# Reading a minibinder's interface with a TupA-like protein

A phenylalanine projects from one helix of the teichuronopeptide biosynthesis TupA-like protein from Actinomycetes. In the starting model, an 82-residue minibinder met that ring with side chains from two helices.

Target sequence: MNRHVKKAGSIVVSRLPLRLRRELLYFRYFRRPIAKHPVTFLDKIQWRVLHDRRQIIAIGGDKLAMKAHATSASSAKVPETIWQGEGIADILDVDWGCEWVLKPREGSGYLAFGSGPLRSSNVSVESVSQWKQMDQYKVQGEWAYGQSEPGYFLERRIPTPNGDSPNDLRFFVFDGTVRLVQTDTPRFDGVRRRFYTPEWEPLEVTQGLAQLAPPAPRPDRLEEMLRIATEIGAGYDFIRVDLYDVPDGIYFGEIPPYPTGGMGRYSDDEFDKWLGSFWTLPLSSKV

Starting binder sequence: MTSAEEGKLQIAELFSTGQMTRRQLKDLYQAILEIYLDSKEIYKELTDGEKRERFREYIDYLKEILEFMEEMLEATKGEPDD

The predicted pose of the binder on its target:
């Protein structure tokens, strides 16, 4: 978003026509208008943001709905939801007797975790209310994130050795077939990312500001994860399925409908075209 | 209704109802103008017919919105920005 759009403020931007918002944002990253007939993977994400209003896409904006989908569609473990509600005021002092993660039902990227009462982990009504000031739908136009009921939920923390963050693998599923696997390693100075074929062959492609991660060993459970991702992604033209590979088993993470908002430009435009070639948009996209 | 007509109507509504200040309208105008001018410079160098056609459509879209915003700014000349 250029500096003049930032000066206009997020409230004003969020009220602009969706097409104008996306065209301005897209031009900043790609220096061209959004394609009329999308071919690349990222351009097909633009089509989805602008036009795709199907209920299966809306599921990806609602963390409880996506957990229900994963449970019904697959053999993945799904973290247990132990509480949900519109606000947390009445539960600040409840002792859940387990390690937990508190998340907003809508949106992405916000969480708190602990093992005792929420208050003991510095969670308050004020601290979580700040999570709701970021509205991906209003600013970015990512429709699915506006389809969830507002609220919060607690889930049991995924068991890991020594309490480490679980190992996250991201599977790109096109019409029931995984075509790409992504790994991210957060660092204090950014994100390191690596793409792999489903056969675990590392690719020499970077995306956005992420640095290229060195290749990692093939996961022992890769084939199980590919199958689970296929099960969860069944019925989608395209969806990314995020899974956790931990000693206890394979856990469902999420199904984000708009990876990078379609703005994370690849270092190789031919890679973008190649990935997009696996994605057949719904028939209405032919107009 | 074209995308440009829709855009103009929505911007006009935001401005006329006070949801957008005159300062915000000016800032938005400048943002769109910079993109419009950049697009015209790129267009001069394009040789691919399909890309040229899409850029022409985009430039015309932005120009229509900009001209409408210029009319709104001129019609409110002398009013406070905030």
């Amino acid at each position: 978003m250029n500096r003049h759009v930032k000066k206009a403020g997020s409230i004003v931007v969020s009220r602009l026509p969706l097409r104008l918002r996306r065209e301005l944002l897209y031009f900043r990253y790609f220096r061209r208008p959004i394609a009329k007939h999308p071919v690349t993977f990222l351009d097909k994400i633009q089509w989805r943001v602008l036009h795709d209003r199907r209920q299966i896409i809306a599921i990806g904006g609602d963390k409880l709905a996506m957990k229900a989908h994963a449970t019904s569609a697959s053999s993945a473990k799904v973290p247990e939801t132990i509480w949900q509600g519109e606000g947390i005021a009445d539960i600040l002092d409840v002792d859940w007797g387990c390690e937990w993660v508190l998340k907003p039902r809508e949106g992405s990227g916000y969480l708190a975790f602990g093992s005792g009462p929420l208050r003991s982990s510095n969670v308050s009504v004020e601290s979580v209310s700040q999570w709701k000031q970021m509205d991906q739908y209003k600013v970015q136009g990512e429709w699915a994130y506006g389809q969830s009921e507002p609220g919060y939920f607690l889930e049991r923390r995924i068991p890991t050795p020594n309490g480490d963050s679980p190992n996250d693998l991201r599977f790109f599923v096109f019409d029931g077939t995984v075509r790409l696997v992504q790994t991210d390693t957060p660092r204090f100075d950014g994100v390191r990312r690596r793409f792999y074929t489903p056969e675990w062959e590392p690719l020499e492609v970077t995306q956005g500001l992420a640095q290229l991660a060195p290749p990692a060993p093939r996961p022992d459970r890769l084939e199980e994860m590919l199958r689970i991702a296929t099960e969860i992604g069944a019925g989608y033209d395209f969806i990314r399925v995020d899974l956790y590979d931990v000693p206890d088993g394979i856990y469902f993470g999420e199904i984000p409908p708009y990876p990078t908002g379609g703005m994370g430009r690849y270092s190789d435009d031919e890679f973008d075209k190649w990935l997009g070639s696996f994605w057949t948009l719904p028939l209405s996209s032919k107009v | 209704m074209t995308s440009a007509e829709e855009g103009k109507l929505q911007i006009a509504e935001l401005f006329s109802t006070g949801q957008m200040t005159r300062r915000q309208l000016k800032d938005l105008y400048q943002a769109i103008l910079e993109i419009y001018l950049d697009s015209k410079e790129i267009y001069k160098e394009l040789t691919d017919g399909e890309k040229r056609e899409r850029f022409r459509e985009y430039i015309d879209y932005l120009k229509e919105i900009l001209e409408f915003m210029e009319e709104m700014l001129e019609a409110t000349k002398g009013e406070p920005d905030d």

Nothing here was measured; all structures and outcomes were predicted by computer. Each variant was made from, and compared with, the best design so far, called the baseline.

## 1. E34D

Following E34D, predicted binding to the target was essentially unaltered. Glu34, on binder helix 2, had hydrogen-bonded to the target's His4, while the shorter aspartate only grazed His4 and Asn2. That bond seemed dispensable, and the baseline stood.

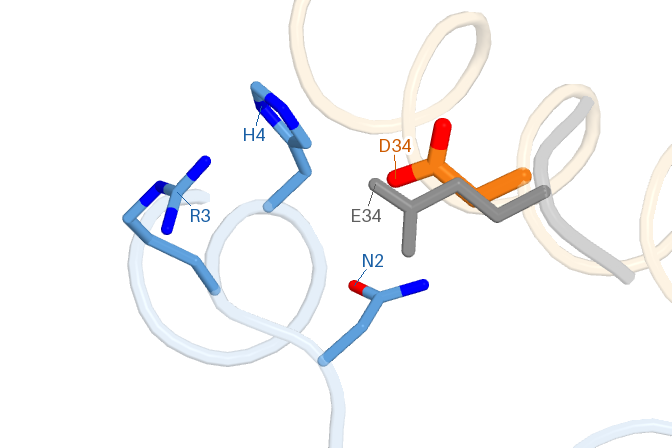
E34D, with the old side chain in gray, the new one in orange, and target residues Asn2, Arg3 and His4 in blue. The close-ups each come from a single predicted structure, whose polar contacts are dashed; some don't hold up in repeat predictions, and the text doesn't count them.

## 2. D38Q

The complex with the D38Q variant was modelled as about as tight as the baseline. Asp38, on helix 2, had formed a salt bridge with target Arg31. Neutral glutamine made a hydrogen bond instead and still rested against target Phe27, which may have been compensation enough. Asp38 stayed.

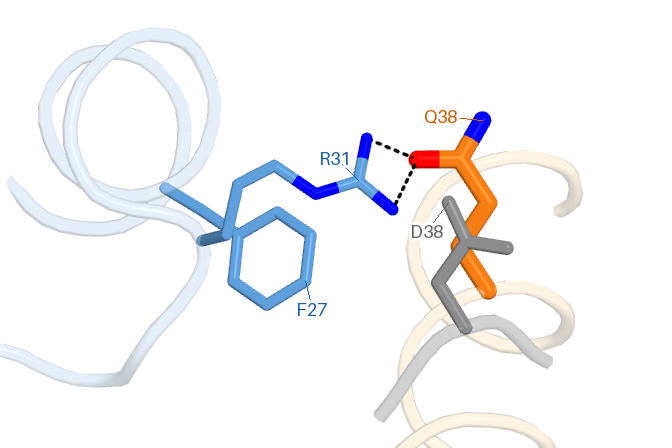
D38Q beside target Phe27 and Arg31.

## 3. D27N

Computed for D27N: little change in binding. Asp27, on helix 2, had leaned on target Lys7 and Ala8, whereas asparagine hardly reached Lys7. Nearby contacts with target Asn2 and His4 also went, suggesting that this edge contributed little. The mutation was not kept.

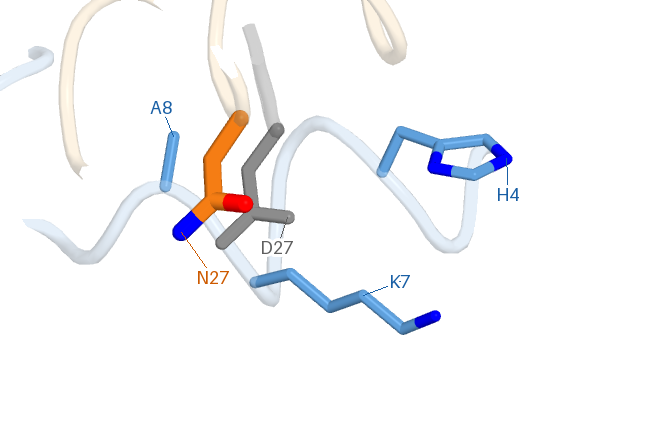
D27N with target His4, Lys7 and Ala8.

## 4. S3I

The S3I variant was expected to bind more tightly than the baseline. At this helix 1 position, serine and isoleucine alike only brushed target Arg19, and binder Ala31 and Ile65 lost contacts elsewhere. The contacts did not explain the gain, but S3I joined the baseline.

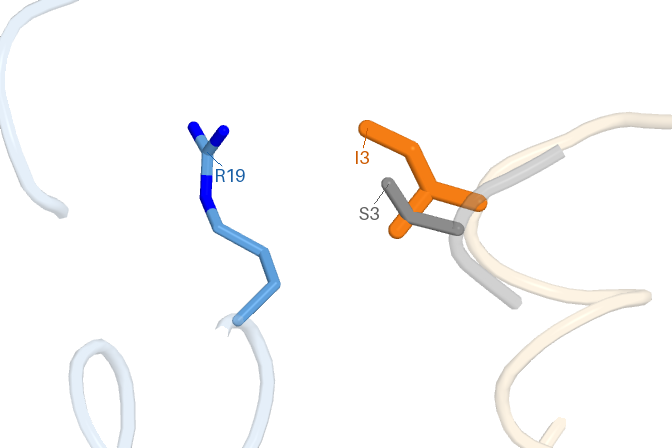
S3I near target Arg19.

## 5. I42W

As I read the prediction, I42W was a large loss for binding. Ile42, on helix 2, had sat against target Arg31. With tryptophan there, the binder could not be placed reliably, perhaps because the bulky ring lacked room. Ile42 stayed.

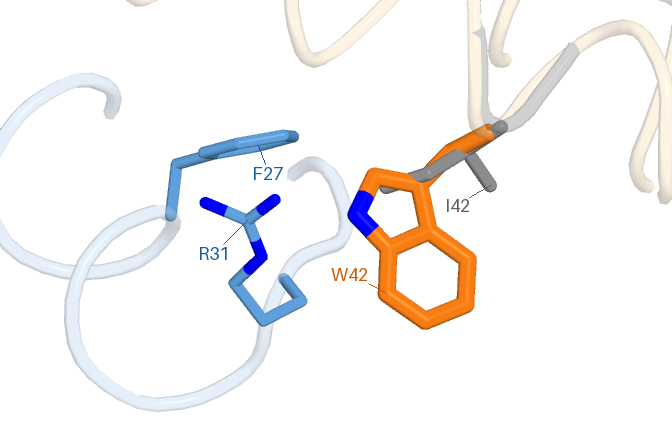
I42W laid onto the earlier design's pose, with target Phe27 and Arg31.

## 6. I35E

Following I35E, predicted binding was sharply reduced. Ile35, on helix 2, had nestled against target Leu24 and Phe27, and the variant yielded no trustworthy arrangement of the complex. Burying a charge against those greasy side chains was probably costly. The baseline was retained.

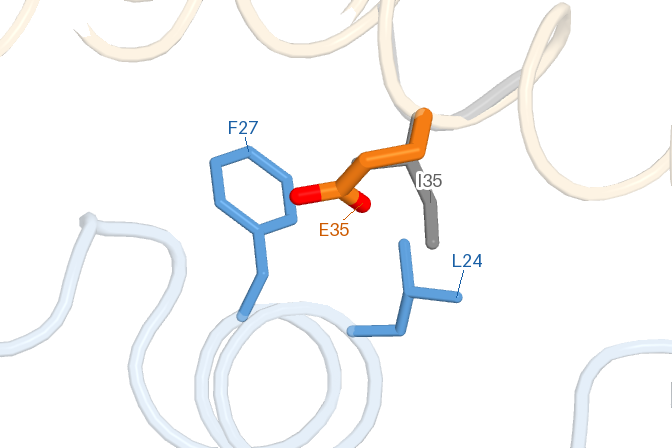
I35E overlaid on the earlier design's pose, with target Leu24 and Phe27.

## 7. I35K

The complex with the I35K variant was modelled as far weaker than the baseline. Lysine, too, left the binder's placement uncertain. With both charges faring badly, the target's Leu24 and Phe27 appeared to need a hydrophobic partner, and Ile35 remained.

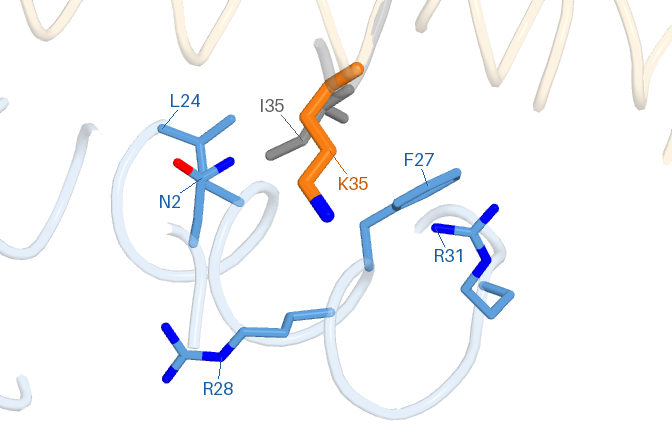
I35K superimposed on the earlier design's pose, with target residues including Leu24, Phe27, Arg28 and Arg31.

## 8. Y58F

Computed for Y58F: tighter binding to the target. Tyr58, on helix 3, had lain against target Glu23, Phe27 and Pro33 and hydrogen-bonded to the Glu23 backbone. Phenylalanine gave up the bond but kept the packing. A hydroxyl must shed water to enter an interface, and this one may not have repaid that cost. Y58F was carried forward.

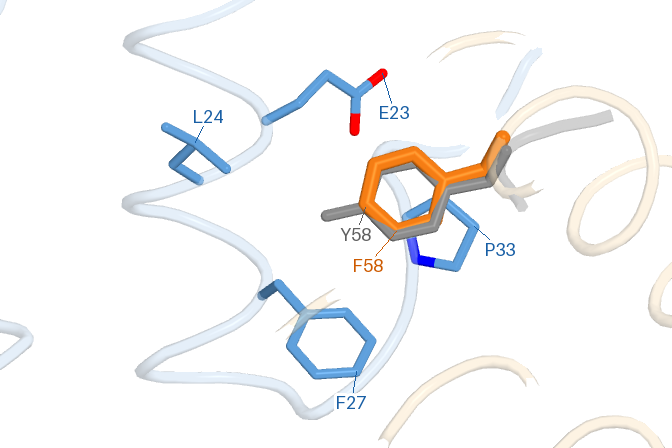
Y58F among target Glu23, Leu24, Phe27 and Pro33.

## 9. E57K

The E57K variant was expected to bind much less tightly than the baseline. Glu57, on helix 3, had formed a salt bridge with target Lys36, but lysine found no lasting partner. Binder Arg54 also lost its salt bridge to target Glu23 and its hydrogen bond to the Ile34 backbone. Reversing the charge likely unsettled the whole patch, and Glu57 stayed.

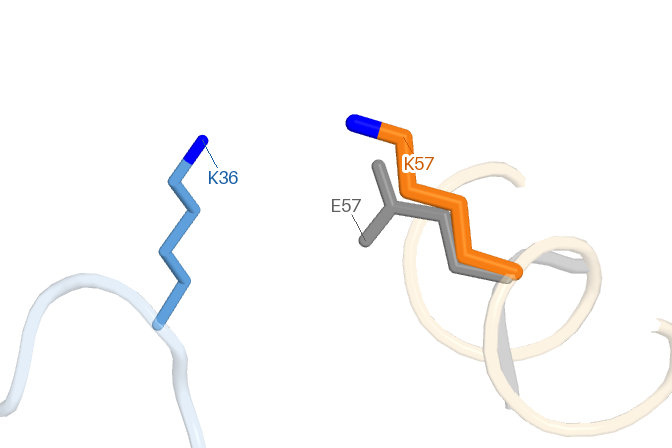
E57K with target Lys36.

## 10. Q10K

The way I see it, Q10K was a gain for predicted binding. Lysine rested on target Pro17, as glutamine had. Along helix 1, however, Glu6 now reached Pro17 and Ile3 settled against target Arg19 and Leu20. Helix 3 lost some packing, but its Arg54 no longer sat close to the like-charged Arg19. The benefit may have come from this broader adjustment. Q10K entered the baseline.

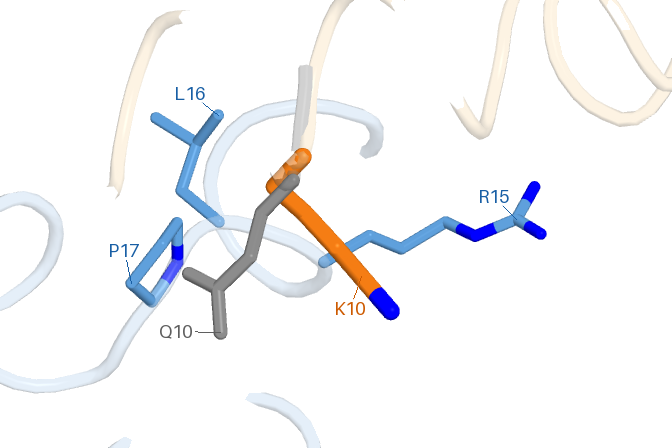
Q10K beside target Arg15, Leu16 and Pro17.

## 11. I11F

Following I11F, computed binding was reduced. Ile11, on helix 1, had touched target Leu16, and phenylalanine reached Leu20 as well. Helix 2 gained contacts, but binder Ile3 came off Leu20 and Glu6 off Pro17. The larger ring may have displaced the start of helix 1. Ile11 was retained.

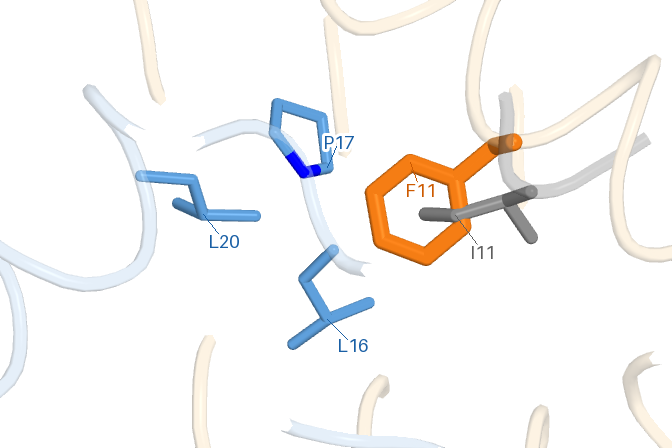
I11F with target Leu16, Pro17 and Leu20.

## 12. I3A

The complex with the I3A variant was predicted to be less tight than the baseline. Ile3 had by now been lying against target Arg19 and Leu20, while alanine merely skimmed Arg19. Its helix 1 neighbors Glu6 and Ile11 lost their packing too. Taken with the serine comparison, this suggested a preference for a larger hydrophobic side chain. Ile3 stayed.

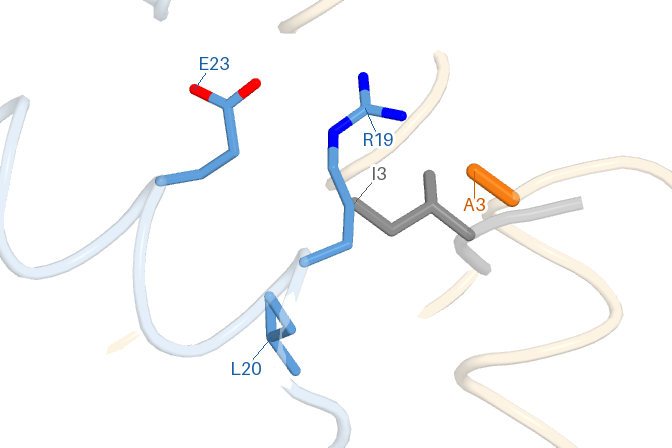
I3A near target Arg19, Leu20 and Glu23.

## 13. T2S

Computed for T2S: roughly unaltered binding. In the loop before helix 1, both threonine and serine made only glancing contact with target Arg19, so the missing methyl group probably mattered little. The baseline was unchanged.

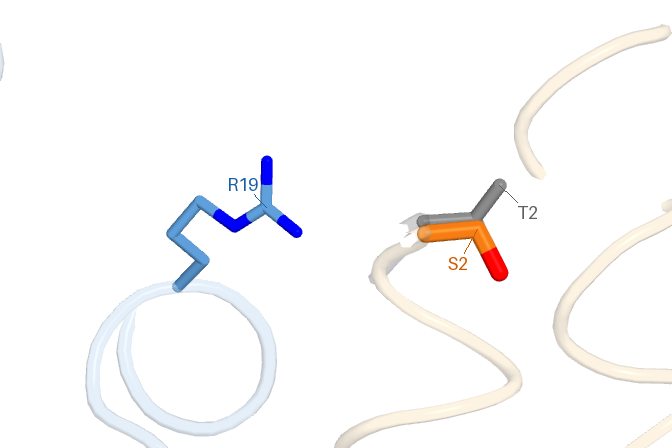
T2S near target Arg19.

## 14. E6D

The E6D variant was expected to bind far less tightly than the baseline. Glu6, on helix 1, had rested on target Pro17, which aspartate scarcely reached. Binder Ile3 and Ile11 lost hold of target Leu20 and Leu16, respectively, although helix 2 gained contacts. With the charge unchanged, shorter reach or aspartate's poorer fit in helices was a plausible cause. Glu6 stayed.

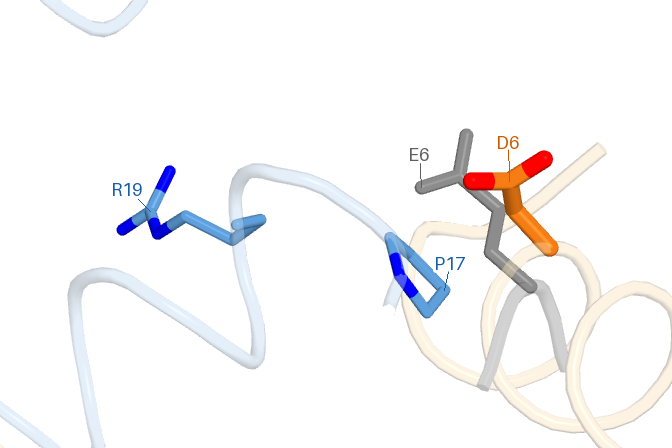
E6D with target Pro17 and Arg19.

## What this target wants from a binder

The best design combined S3I, Y58F and Q10K, and its predicted binding was far better than that of the start.

Final binder sequence: MTIAEEGKLKIAELFSTGQMTRRQLKDLYQAILEIYLDSKEIYKELTDGEKRERFREFIDYLKEILEFMEEMLEATKGEPDD

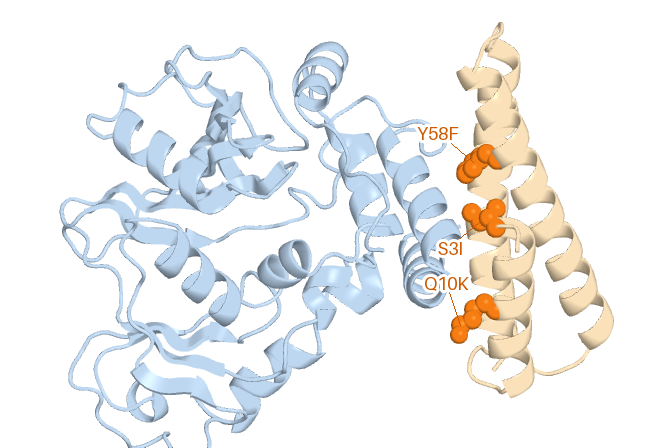
The final complex, with the target in pale blue, the binder in pale orange, and side chains that differ from the start as orange spheres.

The predictions favored hydrophobic partners around the target's Phe27: isoleucine at binder position 35, and phenylalanine over tyrosine at 58. Beside that patch, they preferred isoleucine to tryptophan at 42, against target Arg31, and an acidic Glu57 facing target Lys36.

Along the target's stretch from Leu16 to Leu20, they favored a helix 1 carrying isoleucines at 3 and 11, the full length of glutamate at 6, and lysine at 10. Binder positions 2, 27, 34 and 38 tolerated the conservative mutations tried.

The changes to avoid, according to the models, were a charge at 35, a charge reversal at 57, bulky rings at 11 or 42, and shorter side chains at 3 or 6.